Refining a minibinder against a STAS/SEC14 domain-containing protein

The starting design is a helical minibinder of 85 residues that lays its third helix across strands and a helix of its target, a bacterial STAS/SEC14 domain-containing protein. All the complexes described here are models, and the binding outcomes drawn from them are predictions, not measurements.

Target sequence: MPSFILTPVEKGILRCHHSGPFTPEDIQALTAFFREYTGKLLIDLSGSEPSECLRHIKHLRPIMPVAAIFGADLDPKLLEIDKSYYASEVRWFKTEQEALDWLRNF

Starting binder sequence: SSSEAERELERLFAEFIEFVARSDGGESLIEAIKEFFRKLKEKYDPSAVKVLLMYMGKQAESAAKSGDPEVIDRALREVMKEDLQ

Here is the predicted structure of the unmutated complex.
């Protein structure tokens, strides 16, 4: 049973909320979902460890939909990694509203 | 806001789990899944509906009366094949 919460926010945007460590079941489920989903993804990492989540997201990135990530406690190093990701379809934000605004205008 | 949408979807998901728990794992399970598929199609795009059904199915596996996760997976594939192809 996956430990993340997947909910629709609006047409074209799904929200994925995960806190704590990613389990093998979570990774398997996310891999399957990302291969089927063609919309936009809002990722809430509130309560997660940013370095662990970033490592897993990096491995999933080749199959990820357009995604905006928020909720992690970002430090300047994570913001520099985000700049390197800016040319991609995955981007980090400080707040949920900023992430949503970006997804809606993408 | 997104928190209102989350609360509505948590309620809808709880309703889905209740329907699955009542089913005998046969035609009534398929009908329950089709009902929630119809509800989701009115609000959400096809690929989101497909993924949400896959997600709800995984969360409902322990609630199914059959206790066989392949029954839920098979039912989901039948519903998705009919409406998402």
């Amino acid at each position: 049973m996956p430990s993340f919460i997947l909910t629709p926010v609006e047409k074209g945007i799904l929200r994925c909320h995960h806190s704590g460590p990613f389990t093998p079941e979570d990774i398997q489920a996310l891999t399957a979902f990302f291969r089927e989903y063609t919309g936009k993804l809002l990722i809430d990492l509130s309560g997660s460890e940013p370095s662990e989540c970033l490592r897993h997201i990096k491995h999933l990135r080749p199959i990820m939909p357009v995604a905006a990530i928020f909720g992690a406690d970002l430090d300047p190093k994570l913001l520099e990694i985000d700049k390197s990701y800016y040319a991609s379809e995955v981007r980090w934000f400080k707040t949920e509203q900023e992430a949503l605004d970006w997804l809606r205008n993408f | 806001s997104s928190s209102e949408a989350e609360r509505e979807l948590e309620r809808l998901f709880a309703e889905f789990i209740e329907f699955v728990a009542r089913s005998d794992g046969g035609e009534s399970l398929i009908e329950a899944i089709k009902e929630f598929f119809r509800k989701l199609k009115e609000k959400y795009d096809p690929s989101a509906v497909k993924v949400l059904l896959m997600y709800m199915g995984k969360q409902a596996e322990s609630a199914a009366k059959s206790g066989d996760p392949e029954v839920i997976d098979r039912a989901l594939r039948e519903v998705m094949k009919e409406d998402l192809q």

Along helix 3, binder Ala48, Val51, Leu52, Met54 and Tyr55 cover a largely hydrophobic surface that includes target Leu6, Pro8, Leu14 and Phe33. Binder Asp45, Ser47 and Lys50 add polar contacts at one end. Each trial is compared with the reference, the best design up to that point.

Trial 1 makes Lys50Val + Met54Leu, and the calculation disfavors the pair. In the reference, Lys50 forms a salt bridge with target Glu36, while Met54 rests against target Ala32, Phe33 and Glu36. The variant cannot be placed reliably, so its contacts are unknown. Valine lacks the charge, and branched leucine may fit less well than flexible methionine; either could be responsible. Neither is kept.

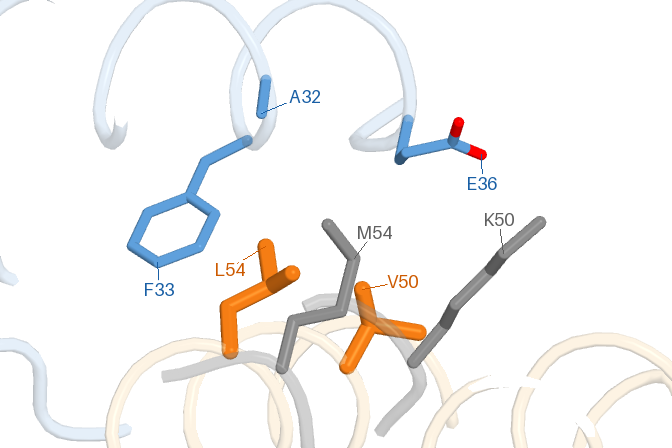
Lys50Val + Met54Leu overlaid on the reference pose, with old side chains in gray, new ones in orange, and target Ala32, Phe33 and Glu36 in blue. Here and below, any dashes link polar atoms that lie close in one sampled model; the text goes by what most predictions agree on, which may be fewer bonds.

In trial 2, Lys58Glu gives a poorer predicted binder and is dropped. Lys58, farther along helix 3, touches target Pro2 and Ala29, whereas the variant has no dependable pose. One possible cause is repulsion from Glu25 and Asp26 on the same target helix as Ala29.

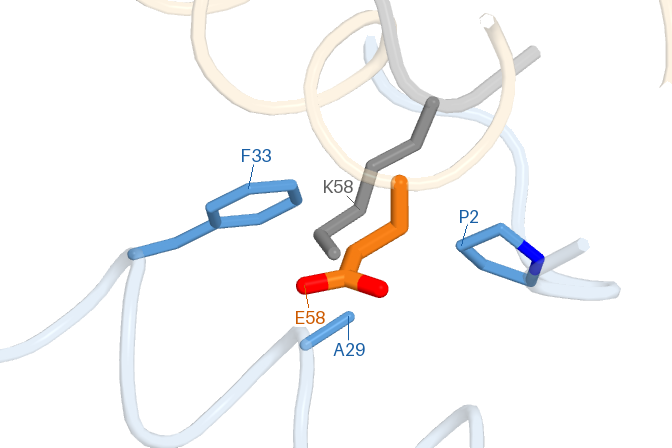
Lys58Glu overlaid on the reference pose, with target Pro2, Ala29 and Phe33.

Trial 3 introduces Ser62Ala + Ala63Arg, which is favored by the calculation and becomes the reference. Neither of the original helix 3 residues makes a lasting target contact. Ala62 now meets target Met1, while Arg63 remains unengaged. A small nonpolar side chain plausibly suits methionine, although the effects of the two substitutions cannot be separated.

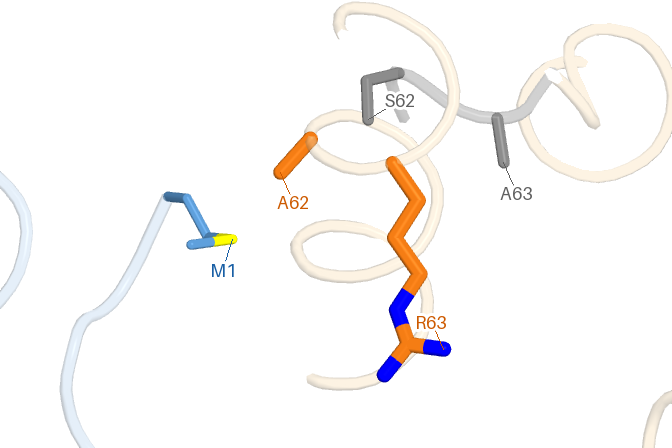
Ser62Ala + Ala63Arg, with target Met1.

Ala48Pro, in trial 4, is predicted to be severely damaging, so alanine stays. Ala48 sits early in helix 3, tucked against target Leu14 and Tyr37. No convincing complex emerges with proline, whose ring may crowd this spot or distort the backbone that positions neighboring interface residues.

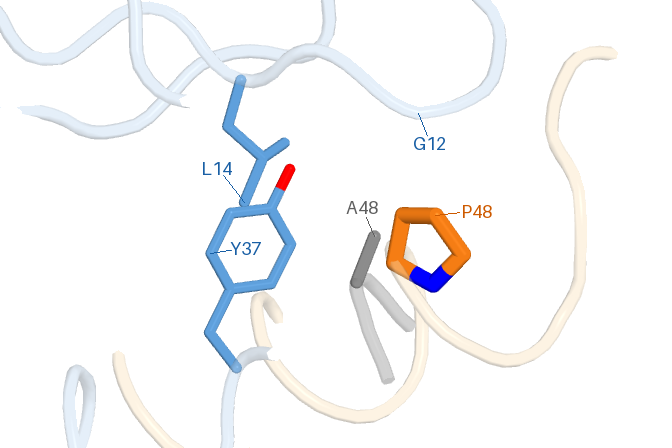
Ala48Pro, with target Gly12, Leu14 and Tyr37.

Trial 5 combines Lys50Tyr + Leu52Gln and yields a far poorer predicted binder, which is discarded. Leu52 normally lies against target Leu6, Thr7, Pro8 and Leu14. The new pose is uncertain, but both changes are suspect: glutamine brings a polar amide to a mostly nonpolar patch, and tyrosine cannot reproduce the salt bridge to target Glu36.

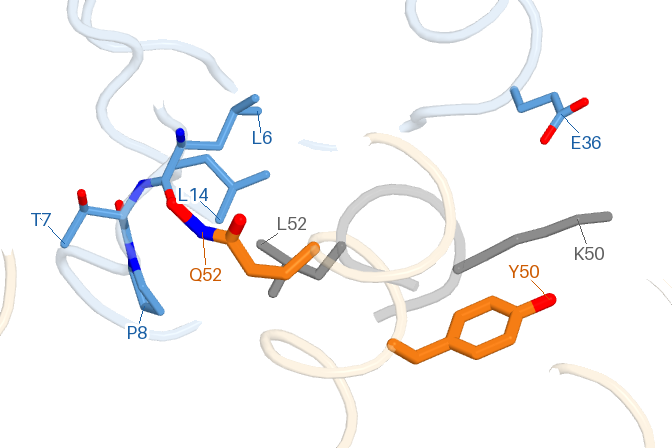
Lys50Tyr + Leu52Gln, with target Leu6, Thr7, Pro8, Leu14 and Glu36.

Trial 6 tests Met54His, which the calculation strongly disfavors. Methionine can bend to follow the target helix at Ala32, Phe33 and Glu36. The histidine variant finds no clear placement, perhaps because a rigid, polar ring matches that surface badly. Met54 is retained.

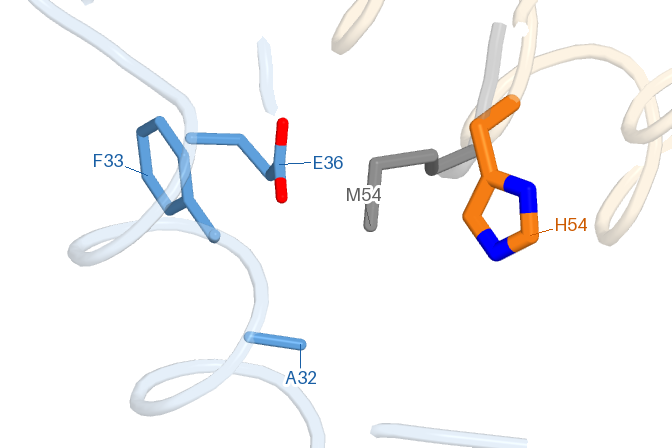
Met54His, with target Ala32, Phe33 and Glu36.

With Leu52Phe, trial 7 produces a much poorer predicted binder, and the reference stands. Leucine's fit against target Leu6, Thr7, Pro8 and Leu14 gives way to an unresolved pose. Since phenylalanine is also hydrophobic, size or shape is the likelier problem.

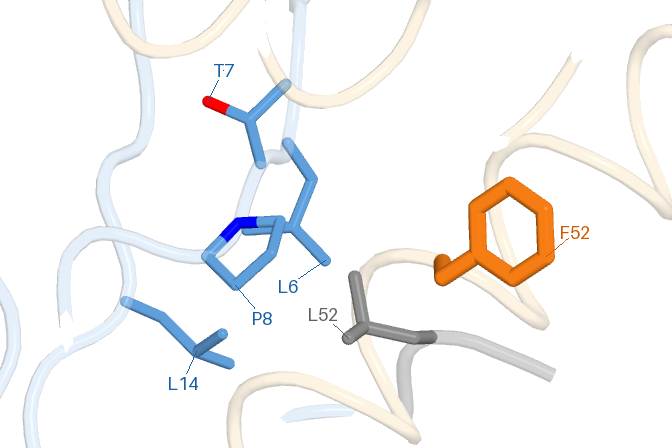
Leu52Phe overlaid on the reference pose, with target Leu6, Thr7, Pro8 and Leu14.

Trial 8, Ala5Gln + Lys58Phe, is predicted to be advantageous, and both substitutions are carried forward. Position 5, in helix 1, has no persistent target contact before or after. Where Lys58 touches only target Pro2 in the reference, Phe58 also reaches Phe4, Glu25 and Ala29. Nearby, binder Gln59 replaces Tyr55 as hydrogen bond partner to the backbone of target Phe4, and binder Ala62 moves from target Met1 to Pro2. Broader packing by the ring is a reasonable explanation, though a contribution from Gln5 cannot be excluded.

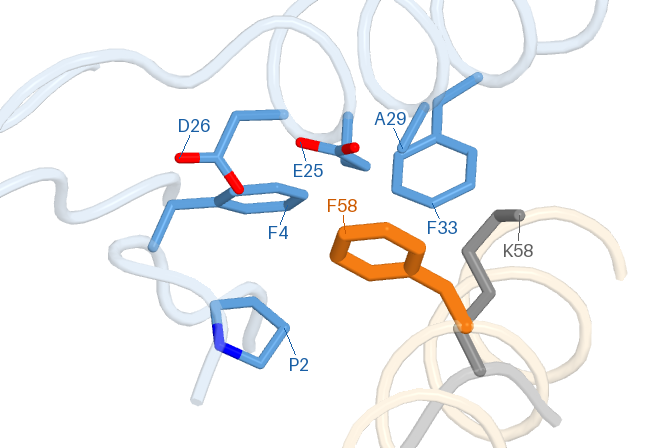
Lys58Phe, with target Pro2, Phe4, Glu25, Asp26, Ala29 and Phe33.

Leu52Trp follows in trial 9 and is heavily disfavored by the calculation. No trustworthy pose shows the large indole taking over leucine's contacts with target Leu6, Thr7, Pro8 and Leu14. Together with the phenylalanine result, this suggests that the site has little spare room. Leu52 remains.

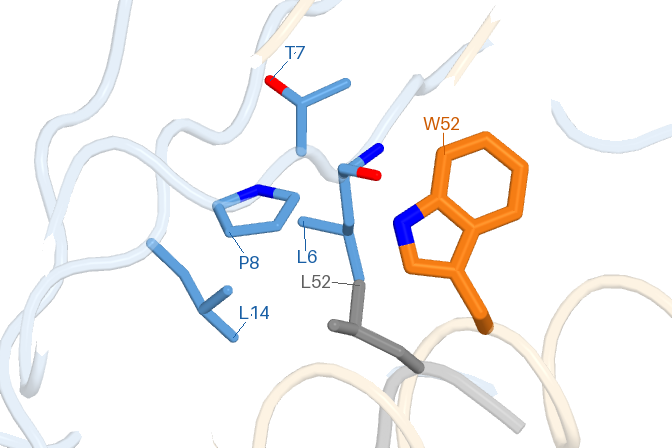
Leu52Trp, with target Leu6, Thr7, Pro8 and Leu14.

Trial 10 makes Phe58Gln, which is predicted to be highly damaging and is not kept. Glutamine touches target Phe33 but gives up the ring's contacts with Pro2, Phe4, Glu25 and Ala29. Binder Gln59 also loses its hydrogen bond to target Phe4, and binder Ala62 leaves target Pro2. The aromatic ring appears to hold this end of the interface together.

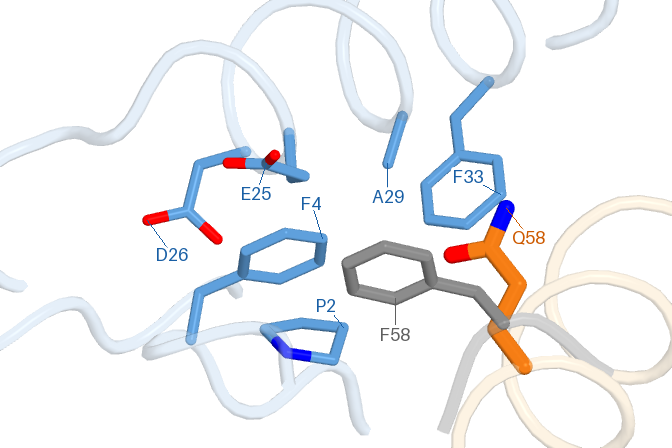
Phe58Gln, with target Pro2, Phe4, Glu25, Asp26, Ala29 and Phe33.

The Val51Ser variant of trial 11 is a far poorer predicted binder and is set aside. Val51 occupies the middle of the interface, among target Leu14, Phe33, Glu36 and Tyr37. With serine the complex is ill defined, probably because a smaller, polar side chain leaves hydrophobic space unfilled.

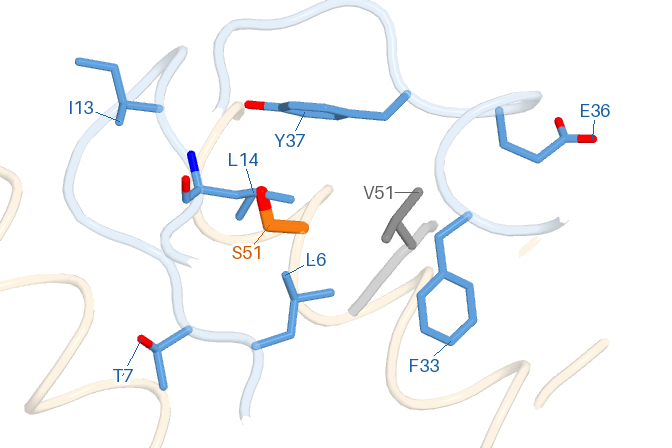
Val51Ser overlaid on the reference pose, with target residues including Leu14, Phe33, Glu36 and Tyr37.

In trial 12, Ala14Glu gives a better predicted binder, which becomes the reference. Neither alanine nor glutamate at this helix 1 position consistently touches the target, so the contacts do not explain the gain.

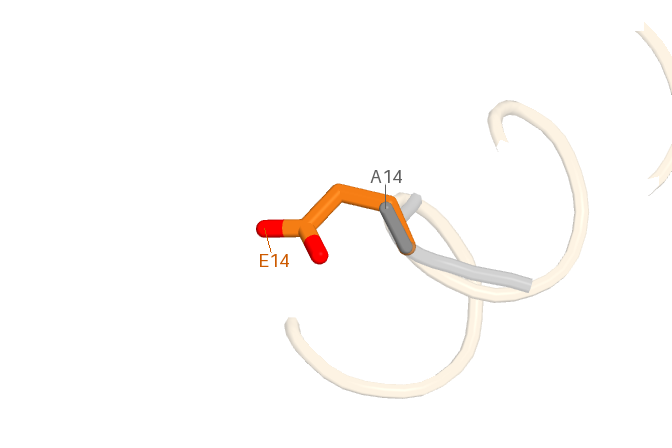
Ala14Glu, with no target residue near enough to draw.

Trial 13 brings Ser47Met, and the calculation strongly disfavors it. At the start of helix 3, Ser47 nestles against target Tyr37 and Thr38 and hydrogen bonds to both the backbone and side chain of Thr38. The variant has no reliable pose. Methionine is longer and has no hydroxyl, so it likely disrupts this close polar fit. Serine stays.

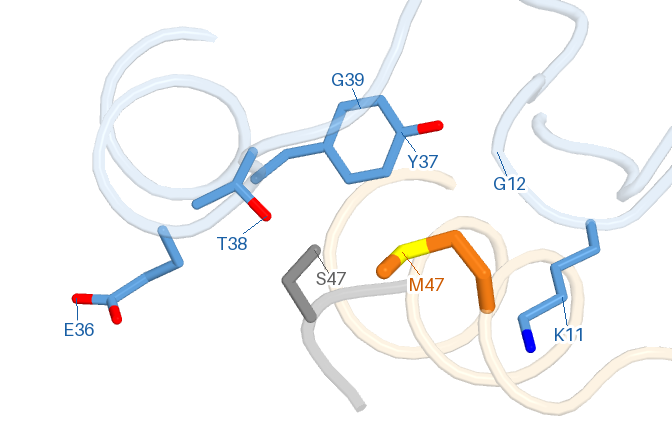
Ser47Met overlaid on the reference pose, with target residues including Tyr37, Thr38 and Gly39.

Lys81Arg, in trial 14, is predicted to be advantageous and joins the reference. This helix 4 position makes no sustained target contact with either side chain. Elsewhere, binder Tyr44 gains a contact with target Lys11, and binder Arg63 loses one it has meanwhile acquired with target Met1. Any effect seems indirect, and these small shifts offer no clear cause.

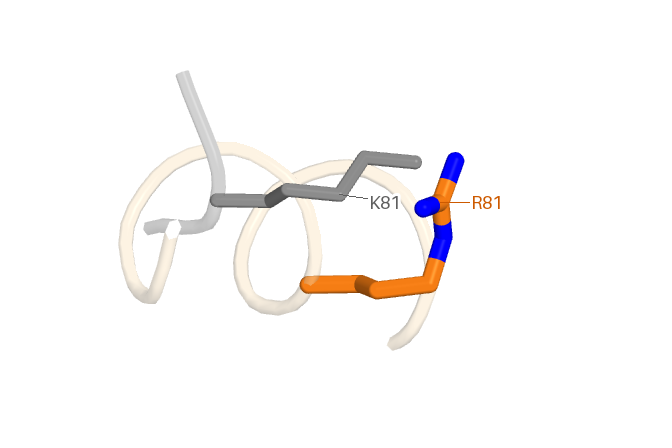
Lys81Arg, with the previous binder overlaid on the new pose and no target residue near enough to draw.

Trial 15 pairs Asp45Glu + Ser47Asp, giving a poorer predicted binder that is not adopted. Asp45, in the loop before helix 3, hydrogen bonds to the backbone of target Gly12, but Glu45 has no stable partner. Asp47 only grazes target Lys11, without serine's bonds to Thr38. The binder shifts: its Gln5 and Glu6 reach target Thr7 and His17, respectively, while contacts with target Pro8, Val9 and Glu10 are lost. The new interactions apparently do not make up for the old ones, though neither substitution can be blamed alone.

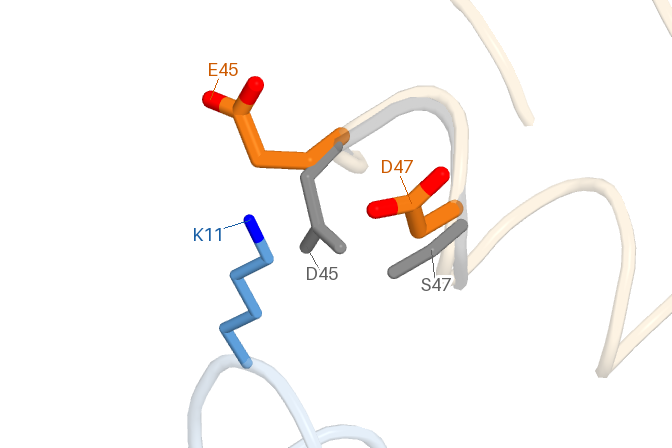
Asp45Glu + Ser47Asp, with target Lys11 and the previous binder overlaid on the new pose.

In trial 16, Lys43Gly + Tyr55Ala is predicted to be very damaging, leaving the reference unchanged. Lys43, in helix 2, merely brushes target Lys11. Tyr55 spreads over target Phe4, Ile5, Leu6 and Phe33 and hydrogen bonds to the Leu6 backbone. The variant cannot be positioned with confidence. Losing the tyrosine is the more obvious suspect, but glycine may also loosen helix 2.

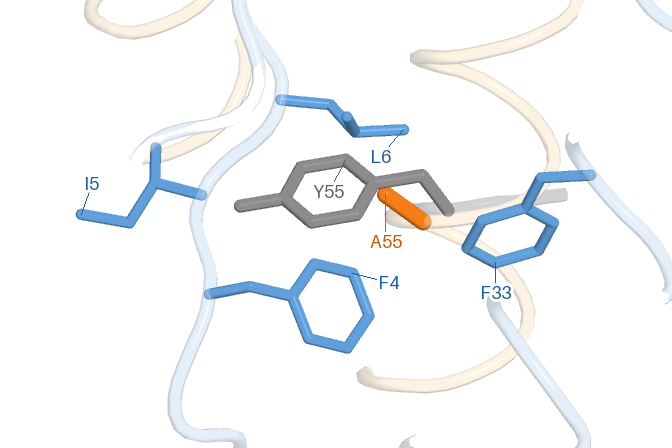
Tyr55Ala overlaid on the reference pose, with target Phe4, Ile5, Leu6 and Phe33.

The best design overall comes from trial 14 and carries Ala5Gln + Ala14Glu + Lys58Phe + Ser62Ala + Ala63Arg + Lys81Arg. It is a far better predicted binder than the starting design, and its interface is modeled with confidence.

Final binder sequence: SSSEQERELERLFEEFIEFVARSDGGESLIEAIKEFFRKLKEKYDPSAVKVLLMYMGFQAEARAKSGDPEVIDRALREVMREDLQ

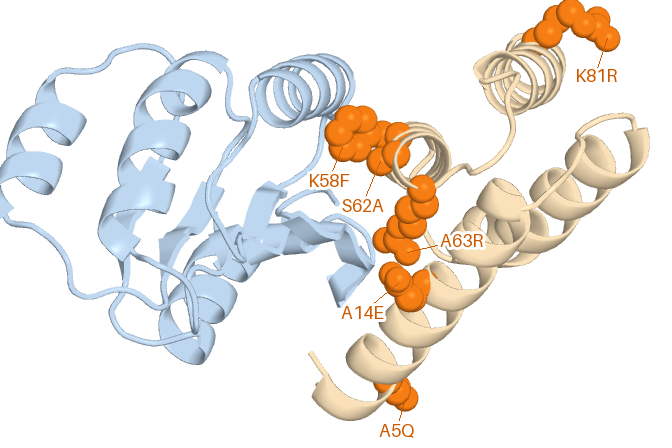
The whole final complex, with the target in pale blue, the binder in pale orange and the side chains that differ from the start as orange spheres.

Against this target, the predictions favor a helix with a closely fitted hydrophobic face. That means a small Ala48 beside target Leu14 and Tyr37, aliphatic Val51 and Leu52 around target Leu14, and a flexible Met54 along the target helix. Aromatic Tyr55 and Phe58 extend this face, both touching target Phe4 and Phe33 in the final model.

Around that core, the favored design places polar partners: Asp45 for the backbone of target Gly12, Ser47 for target Thr38, a positive Lys50 for target Glu36, and Gln59 for the backbone of target Phe4. Binder Glu6 adds a salt bridge to target Arg15, although it also lies near the like charge of target Glu96.

The predictions argue against proline at binder position 48, aromatic bulk at 52, methionine at 47, serine at 51, histidine at 54, and glutamate or glutamine at 58. They also favor keeping Asp45, Lys50 and Tyr55, though that evidence comes only from paired substitutions. The predicted gains come from the rim of the interface and beyond, with its center left intact.